# Self-Study: Edits to a Minibinder for a DUF4177 Domain Protein

The target is a DUF4177 domain-containing protein from Leucobacter.

Target sequence: MAFAIGARITDPDPIRPLSEGDPNVSDVTETTQWEYFVTPLLLHNEAQILNNWGGQGWELVQIIEGPAGGNVAYLKRKKA

Starting minibinder, the first baseline: SNEEKEEELKEYEKELKELKAQLKFVRETLKILKGANPQEDDKKTLEEKIKTFEEYEVIIKKKIKEVERKILEILS

Predicted complex (target, then binder):
Amino acid sequence: MAFAIGARITDPDPIRPLSEGDPNVSDVTETTQWEYFVTPLLLHNEAQILNNWGGQGWELVQIIEGPAGGNVAYLKRKKA
Amino acid sequence: SNEEKEEELKEYEKELKELKAQLKFVRETLKILKGANPQEDDKKTLEEKIKTFEEYEVIIKKKIKEVERKILEILS
Repeated sequence: MAFAIGARITDPDPIRPLSEGDPNVSDVTETTQWEYFVTPLLLHNEAQILNNWGGQGWELVQIIEGPAGGNVAYLKRKKA
Repeated sequence: SNEEKEEELKEYEKELKELKAQLKFVRETLKILKGANPQEDDKKTLEEKIKTFEEYEVIIKKKIKEVERKILEILS
């Protein structure tokens, strides 16, 4: 007795075509304005510092080690 | 042992160097922030940055004194 062999339910393609062909709409790209800010990440206070700035809307971009040592975080957020 | 003391001293001296570099960075940043002339809608953000960096300066100074104290304890 063979039950259904490999019947496959294909999810409807969720891909929505972009309105690239609309002759009345130019390819408008909203200009996102970013502001950046650099803060030291103090040893043993790293999460506290990131959470403090994160609570004010700052997103972590990258952490690097400074030339004299010590970590520094580059943060960004959208300008209003 | 003397070898353990030497290694522990190297670790604290590295930490002290890093803390002093962070203090310099914080102080230089505060100088820039305090000299800025922000637009009205940026004033609150500037004030928050200044306040937070002043708090960091205090924290870093305390960490430096603690590391210096530990170095003196090892040498004593």

Every structure and outcome below is computed: a model's view of the interface sets each label, and nothing was measured at the bench.

## Tyr56→Phe

Hey, Tyr56→Phe on the binder's second helix: good idea or bad idea for binding?

Prediction: Bad idea; binding drops. In the baseline, Tyr56 rests against target Leu42 and Ile49 and hydrogen-bonds to target Trp53. Phe56 is no longer placed with confidence. Phenylalanine keeps the ring but lacks the hydroxyl, so the lost hydrogen bond is a likely reason. The baseline keeps Tyr56.

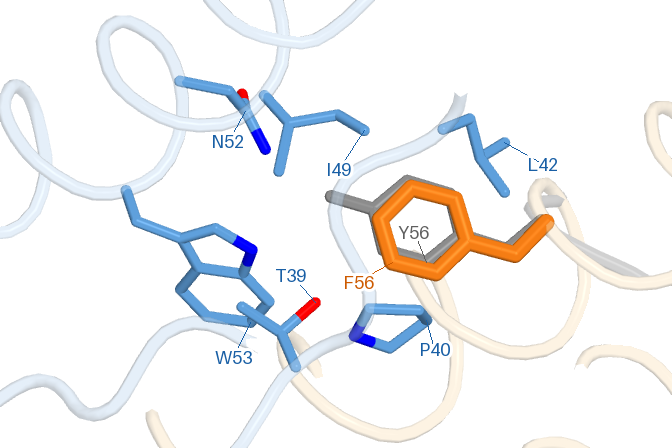
Close-up of Tyr56→Phe, old side chain gray, new one orange, and target residues Thr39, Pro40, Leu42, Ile49, Asn52 and Trp53 blue. Here and below, any dashes link polar atoms that lie close in one sampled model; the text goes by what most predictions agree on, which may be fewer bonds.

## Glu15→Phe + Phe25→Tyr

Does the Glu15→Phe + Phe25→Tyr variant, with both edits on helix 1, hold on to the target more tightly?

Prediction: Seemingly not; its grip stays similar. Glu15 makes only slight contact with target Leu43, while Phe15 sits firmly against it. Phe25 covers target Val38, Thr39 and Pro40; Tyr25 keeps Pro40 and hydrogen-bonds to the backbone of Val38. Elsewhere, binder residues Glu18, Gln22 and Val26 each lose a contact. Gains and losses may roughly cancel, and neither edit can be judged alone. The baseline is unchanged.

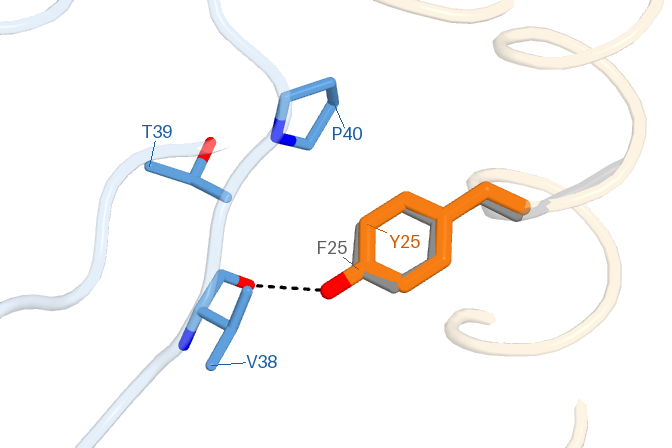
Close-up of the Phe25→Tyr edit with target residues Val38, Thr39 and Pro40.

## Lys49→Pro

Does Lys49→Pro, on helix 2, leave binding unchanged?

Prediction: No, binding goes down. Lys49 lies along target Phe37, Trp53 and Trp58, its long chain covering aromatic surface. The model gives no trustworthy placement for Pro49. Proline is short and tends to disrupt helices, so it probably costs both the contact and the local shape. The baseline keeps Lys49.

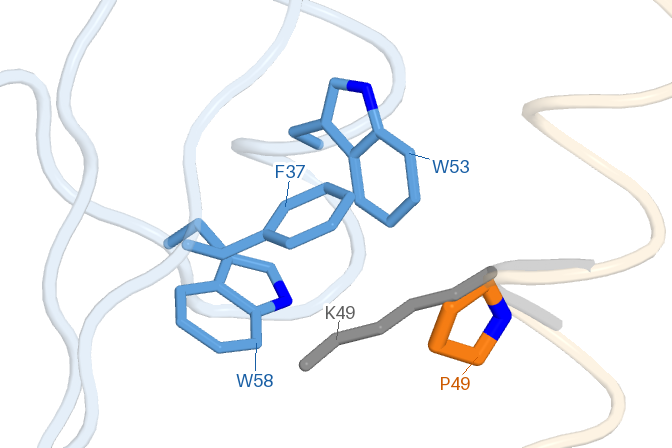
Lys49→Pro, with the variant laid onto the earlier design's pose and target residues Phe37, Trp53 and Trp58 drawn.

## Asn37→Ile

Is the Asn37→Ile variant, edited on helix 1, a weaker or stronger partner for the target?

Prediction: Stronger, it appears, and by a large margin. Yet neither Asn37 nor Ile37 has a lasting contact with the target, so the interface does not explain the gain. An effect within the binder itself is possible, but remains a guess. Ile37 is carried forward in the new baseline.

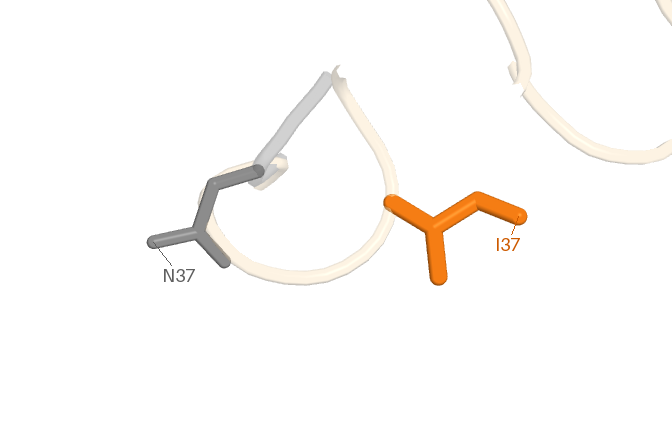
Asn37→Ile, with the old binder laid onto the new pose and no target residue close enough to be drawn.

## Thr29→Leu

Is Thr29→Leu, also on helix 1, harmful or helpful to the complex with the target?

Prediction: Harmful, and severely so. Thr29 has no steady contact with the target, and Leu29 cannot be placed reliably. Lost contacts therefore cannot account for the drop. Leucine is larger and greasier than threonine, which may upset the fit nearby. Thr29 stays in the baseline.

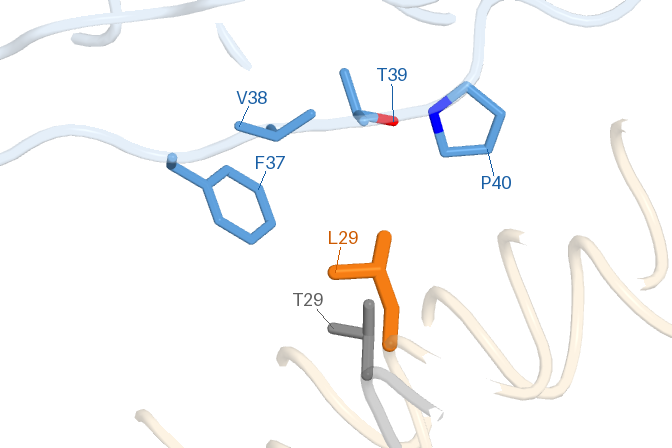
Close-up of Thr29→Leu with target residues Phe37, Val38, Thr39 and Pro40.

## Tyr56→Leu

Is the Tyr56→Leu variant worth synthesizing if my goal is tighter binding?

Prediction: No, it probably binds much worse. In the current baseline, Tyr56 touches target Pro40, Leu42 and Ile49 and hydrogen-bonds to Trp53. Leu56 has no dependable position. Leucine is nonpolar but offers neither an aromatic ring nor a hydroxyl, which likely explains the loss. Tyr56 remains.

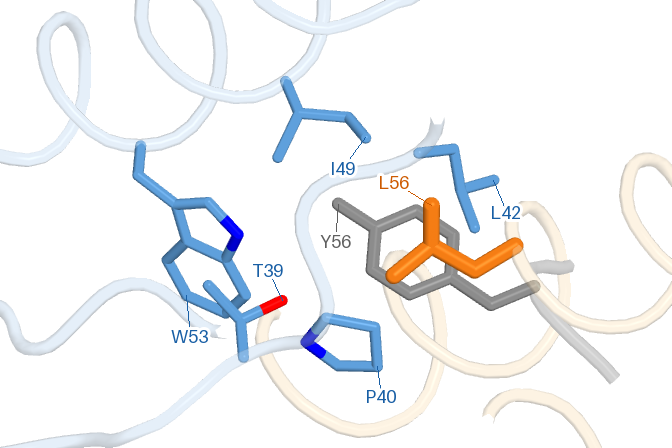
Close-up of Tyr56→Leu with target residues Thr39, Pro40, Leu42, Ile49 and Trp53.

## Phe25→Tyr + Phe53→Trp

Hey, Phe25→Tyr + Phe53→Trp, one edit on each helix: good idea or bad idea for binding?

Prediction: Bad idea; binding drops sharply. The baseline's Phe25 covers target Val38, Thr39 and Pro40, while Phe53 meets Phe37, Thr39, Pro40 and Trp53. Neither replacement is positioned with confidence. Tryptophan is bulkier than phenylalanine and may not fit the space at 53, but this pair cannot show which edit does the damage. Both phenylalanines stay.

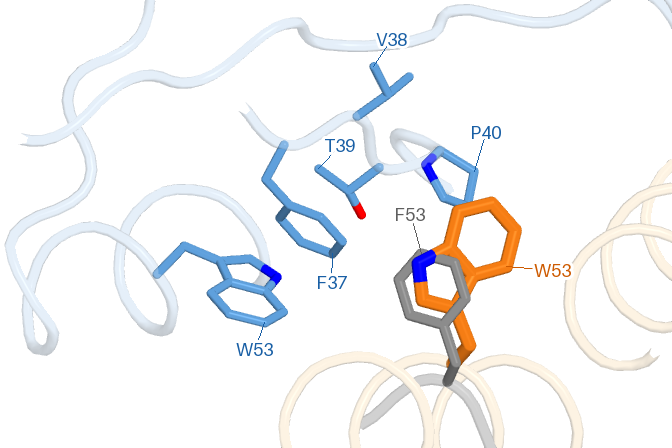
Close-up of the Phe53→Trp edit with target residues Phe37, Val38, Thr39, Pro40 and Trp53.

## Gln22→Asp

Does the Gln22→Asp variant, edited on helix 1, hold on to the target more tightly?

Prediction: Seemingly not; its grip loosens. Gln22 rests on target Pro40, whereas Asp22 shifts to Leu42, and binder Phe25 picks up Val72. The extra contact does not rescue the variant. Aspartate swaps a neutral side chain for a charged one, which probably suits a greasy neighbor such as Leu42 poorly. The baseline keeps Gln22.

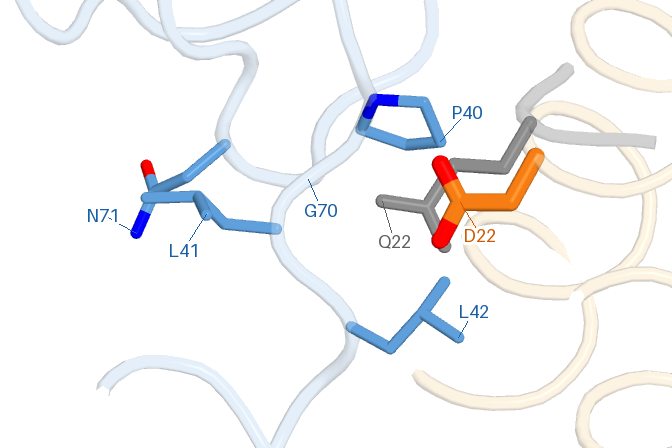
Close-up of Gln22→Asp with target residues Pro40, Leu41, Leu42, Gly70 and Asn71.

## Phe25→His

Does Phe25→His leave binding unchanged?

Prediction: No, binding goes down, and far. Phe25 presses against target Val38, Thr39 and Pro40; His25 only grazes Val38 and Pro40. Histidine is aromatic too, but smaller and more polar, so it likely covers this surface less well. Phe25 stays in the baseline.

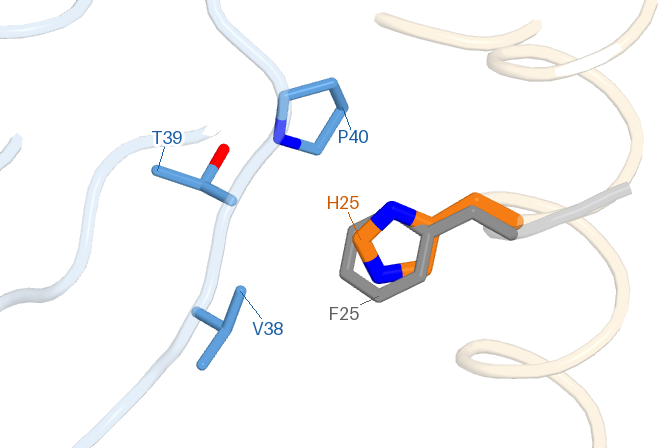
Close-up of Phe25→His with target residues Val38, Thr39 and Pro40.

## Asp42→Trp

Is the Asp42→Trp variant, edited in the loop between the helices, a weaker or stronger partner for the target?

Prediction: Weaker, it appears, by a wide margin. Asp42 forms a salt bridge with target Arg77. Trp42 has no reliable placement and carries no charge with which to replace that bridge, a plausible reason for the fall. Asp42 remains in the baseline.

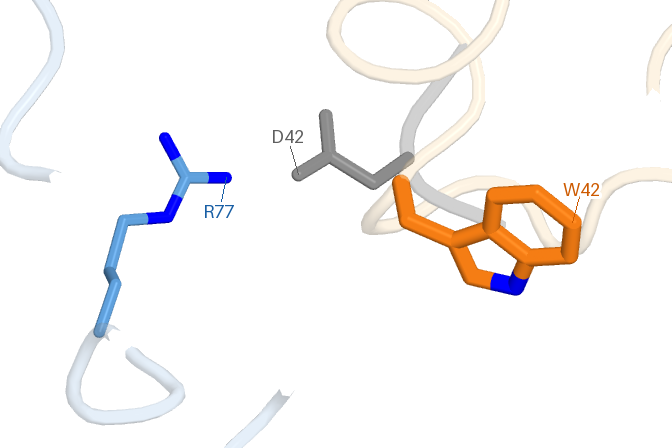
Close-up of Asp42→Trp with target residue Arg77.

## Phe25→Gln + Ser76→Asn

Is Phe25→Gln + Ser76→Asn, on helix 1 and at the binder's C-terminal end, harmful or helpful to the complex with the target?

Prediction: Harmful, strongly. Phe25's broad contact with target Val38, Thr39 and Pro40 shrinks to a light touch on Pro40 and Val72, and binder Val26 loses Pro40. Position 76 has no steady target contact before or after. Polar Gln25 is the likelier culprit, though the pair does not prove it. Neither edit is kept.

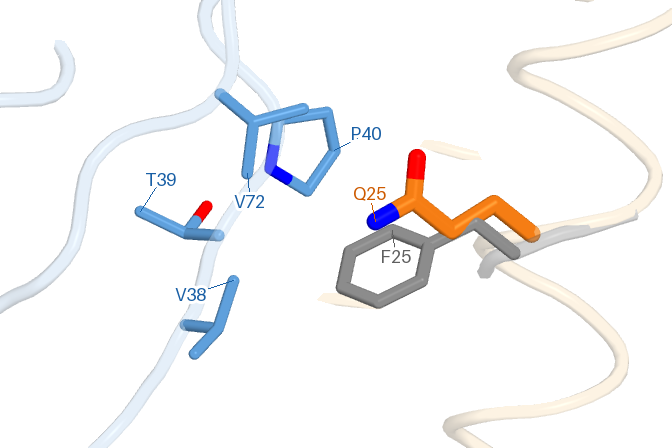
Close-up of the Phe25→Gln edit with target residues Val38, Thr39, Pro40 and Val72.

## Gln22→Glu + Tyr56→Trp

Is the Gln22→Glu + Tyr56→Trp variant worth synthesizing if my goal is tighter binding?

Prediction: No, it probably binds far worse. Gln22 gives up its place on target Pro40, and Tyr56 its contacts with Pro40, Leu42 and Ile49 and its hydrogen bond to Trp53. Neither new side chain is confidently placed. The added charge at 22 and the added bulk at 56 could each contribute; the blame cannot be divided. The baseline stands.

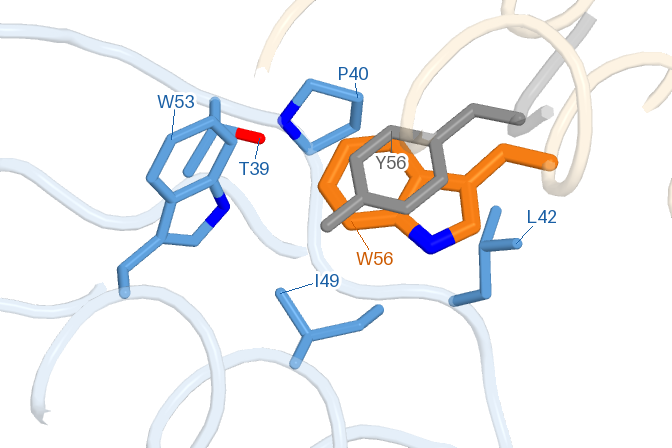
Close-up of the Tyr56→Trp edit with target residues Thr39, Pro40, Leu42, Ile49 and Trp53.

## Ala21→Leu + Ile60→Ser

Hey, Ala21→Leu + Ile60→Ser, on helices 1 and 2: good idea or bad idea for binding?

Prediction: Bad idea; binding drops by a large amount. Ala21 lightly touches target Ala68, and Ile60 sits against Leu42. Both replacements lack a confident position. Leucine may be too large at 21, and serine is smaller and more polar than isoleucine at 60, but the two effects are not separated. Both original residues stay.

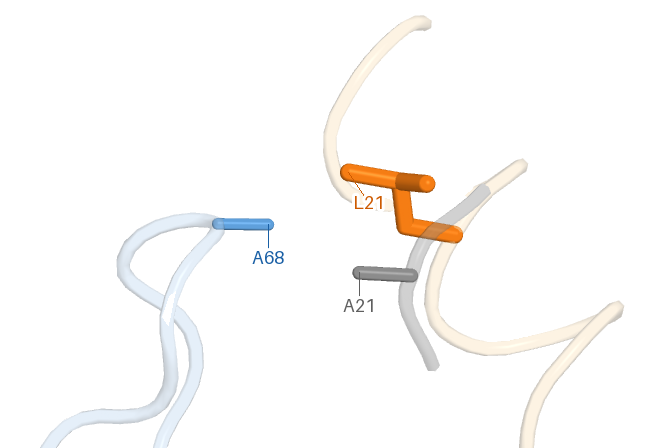
Close-up of the Ala21→Leu edit with target residue Ala68.

## Phe25→Leu

Does the Phe25→Leu variant hold on to the target more tightly?

Prediction: Seemingly not; its grip loosens greatly. Phe25's contacts with target Val38, Thr39 and Pro40 give way to a Leu25 the model cannot place with assurance. Leucine is nonpolar as well, so greasiness alone seems insufficient; the missing aromatic ring is the likely difference. The baseline keeps Phe25.

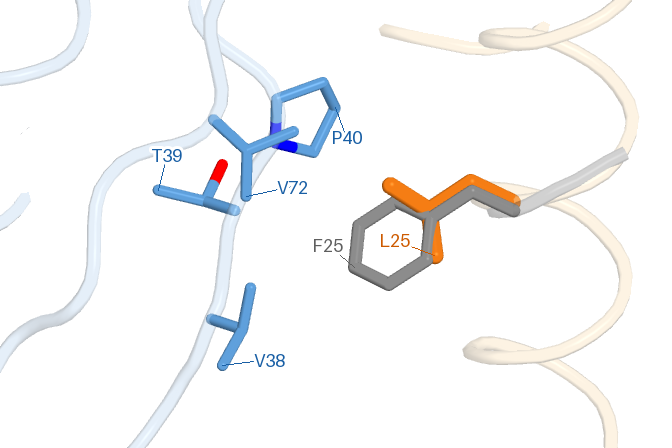
Close-up of Phe25→Leu with target residues Val38, Thr39, Pro40 and Val72.

## Gln22→Glu + Thr29→Ile

Does Gln22→Glu + Thr29→Ile, both on helix 1, leave binding unchanged?

Prediction: No, binding goes down steeply. Gln22 leaves target Pro40, while Thr29 had no steady contact to lose. Neither Glu22 nor Ile29 is reliably positioned. A new negative charge at 22 may hurt, as may a greasier residue at 29, but the pair leaves their shares unknown. The baseline is unchanged.

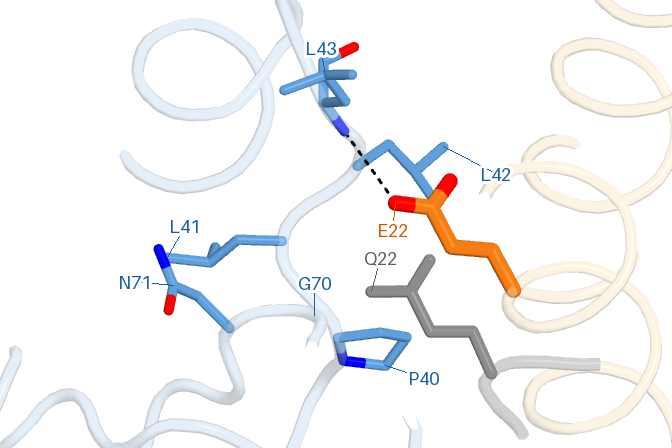
Close-up of the Gln22→Glu edit with target residues Pro40, Leu41, Leu42, Leu43, Gly70 and Asn71.

## Leu19→Tyr

Is the Leu19→Tyr variant, edited on helix 1, a weaker or stronger partner for the target?

Prediction: Stronger, it appears, by a plain margin. Leu19 has no steady target contact, while Tyr19 settles against target Leu43. Binder Gln22 also gains a hydrogen bond to the backbone of Asn71. Tyrosine's larger aromatic side chain probably lets it cover surface that leucine misses. Tyr19 joins Ile37 in the new baseline.

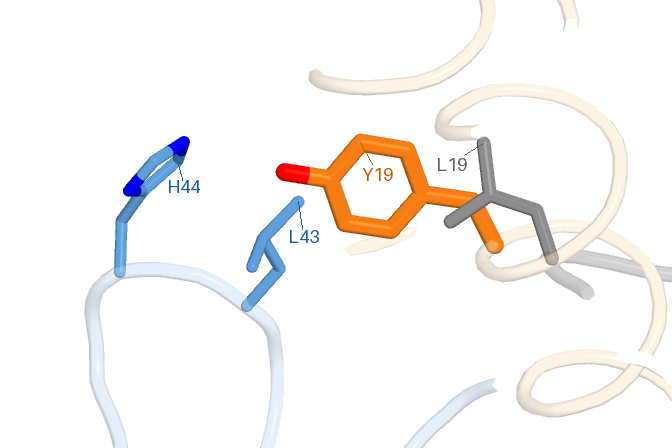
Close-up of Leu19→Tyr with target residues Leu43 and His44.

## Glu48→Ile + Ile60→Ala

Is Glu48→Ile + Ile60→Ala, with both edits on helix 2, harmful or helpful to the complex with the target?

Prediction: Helpful, plainly though not hugely. Residue 48 brushes target Gln56 before and after, and Ala60 keeps only a faint touch on Leu42. Binder Gln22 gains a hydrogen bond to the backbone of Leu43 and contact with Gly70, but Lys17, Leu33 and Phe53 each lose a contact. This mixed picture does not clearly explain the gain, nor which edit brings it. Both are carried forward in the new baseline.

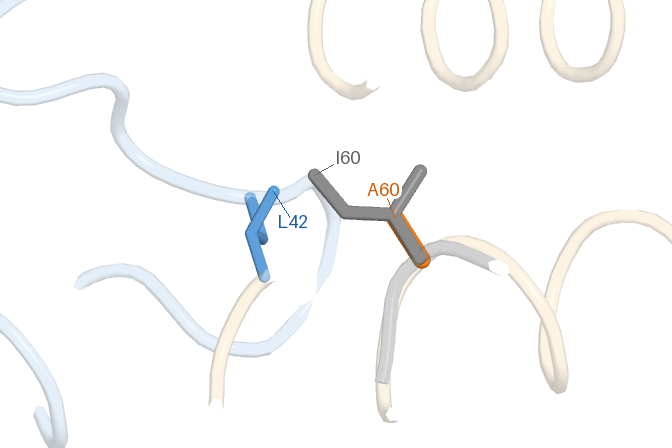
Close-up of the Ile60→Ala edit with target residue Leu42.

## Gln22→Gly + Ile59→Tyr

Is the Gln22→Gly + Ile59→Tyr variant, with one edit on each helix, worth synthesizing if my goal is tighter binding?

Prediction: Probably not; binding looks unchanged. Gln22 hydrogen-bonds to the backbones of target Leu41 and Leu43 and touches Leu42 and Gly70; Gly22, with no side chain to offer, only skims Pro40 and Leu42. Tyr59 keeps Ile59's contact with Leu42, adds Asn45, and hydrogen-bonds to the backbone of Leu43. Binder Phe53 also regains Trp53. The new contacts may offset the lost ones. Neither edit is kept.

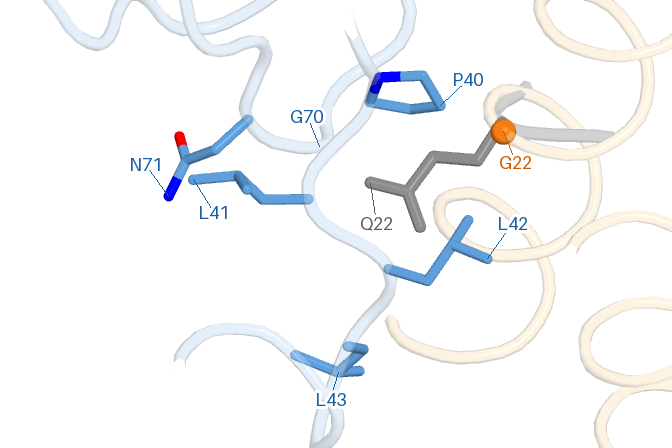
Close-up of the Gln22→Gly edit with target residues Pro40, Leu41, Leu42, Leu43, Gly70 and Asn71.

## The Best Design

The best design is the Glu48→Ile + Ile60→Ala variant, which also carries Asn37→Ile and Leu19→Tyr. It is predicted to bind far better than the starting design.

Final sequence: SNEEKEEELKEYEKELKEYKAQLKFVRETLKILKGAIPQEDDKKTLEIKIKTFEEYEVIAKKKIKEVERKILEILS

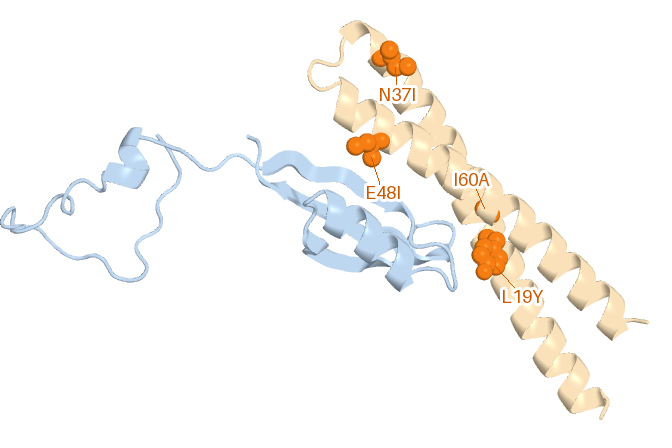
The whole final complex, target pale blue and binder pale orange, with the side chains that differ from the start as orange spheres.

## What This Target Wants from a Binder

The predictions favor two helices that cover the target's greasy strand around Phe37 to Pro40, the Leu41 to Leu43 loop, and the helix bearing Ile49 and Trp53.

At binder position 25, they favor phenylalanine against Thr39 and Pro40. Histidine and leucine each fall far behind, and glutamine does so in a pair. Tyrosine is less clear, holding level in one pair and failing in another. At 56, they favor tyrosine, which combines a ring with a hydrogen bond to Trp53; phenylalanine and leucine both lose ground, and tryptophan fails alongside a second edit.

Position 49 suits a long side chain such as lysine, lying over Phe37, Trp53 and Trp58, and proline is best avoided there. Phenylalanine at 53 is worth keeping, though tryptophan was tried only in a pair. Tyrosine at 19 looks useful beside Leu43.

At 22, a neutral glutamine that can hydrogen-bond to the loop's backbone is the safer choice. Aspartate weakens binding, and glutamate appears only in failing pairs. Glycine holds level, but only alongside Tyr59, which may compensate.

Aspartate at 42 is preferred over tryptophan. Its salt bridge with Arg77 is not seen in the final design, however, where it sits near Glu35 instead, so its role is uncertain. Thr45 still hydrogen-bonds to Arg77 there.

Finally, contacts are not the whole story. Isoleucine at 37 helps greatly without touching the target, while leucine at 29 does great harm at a position with no steady contact. Residues away from the interface deserve the same care as those within it.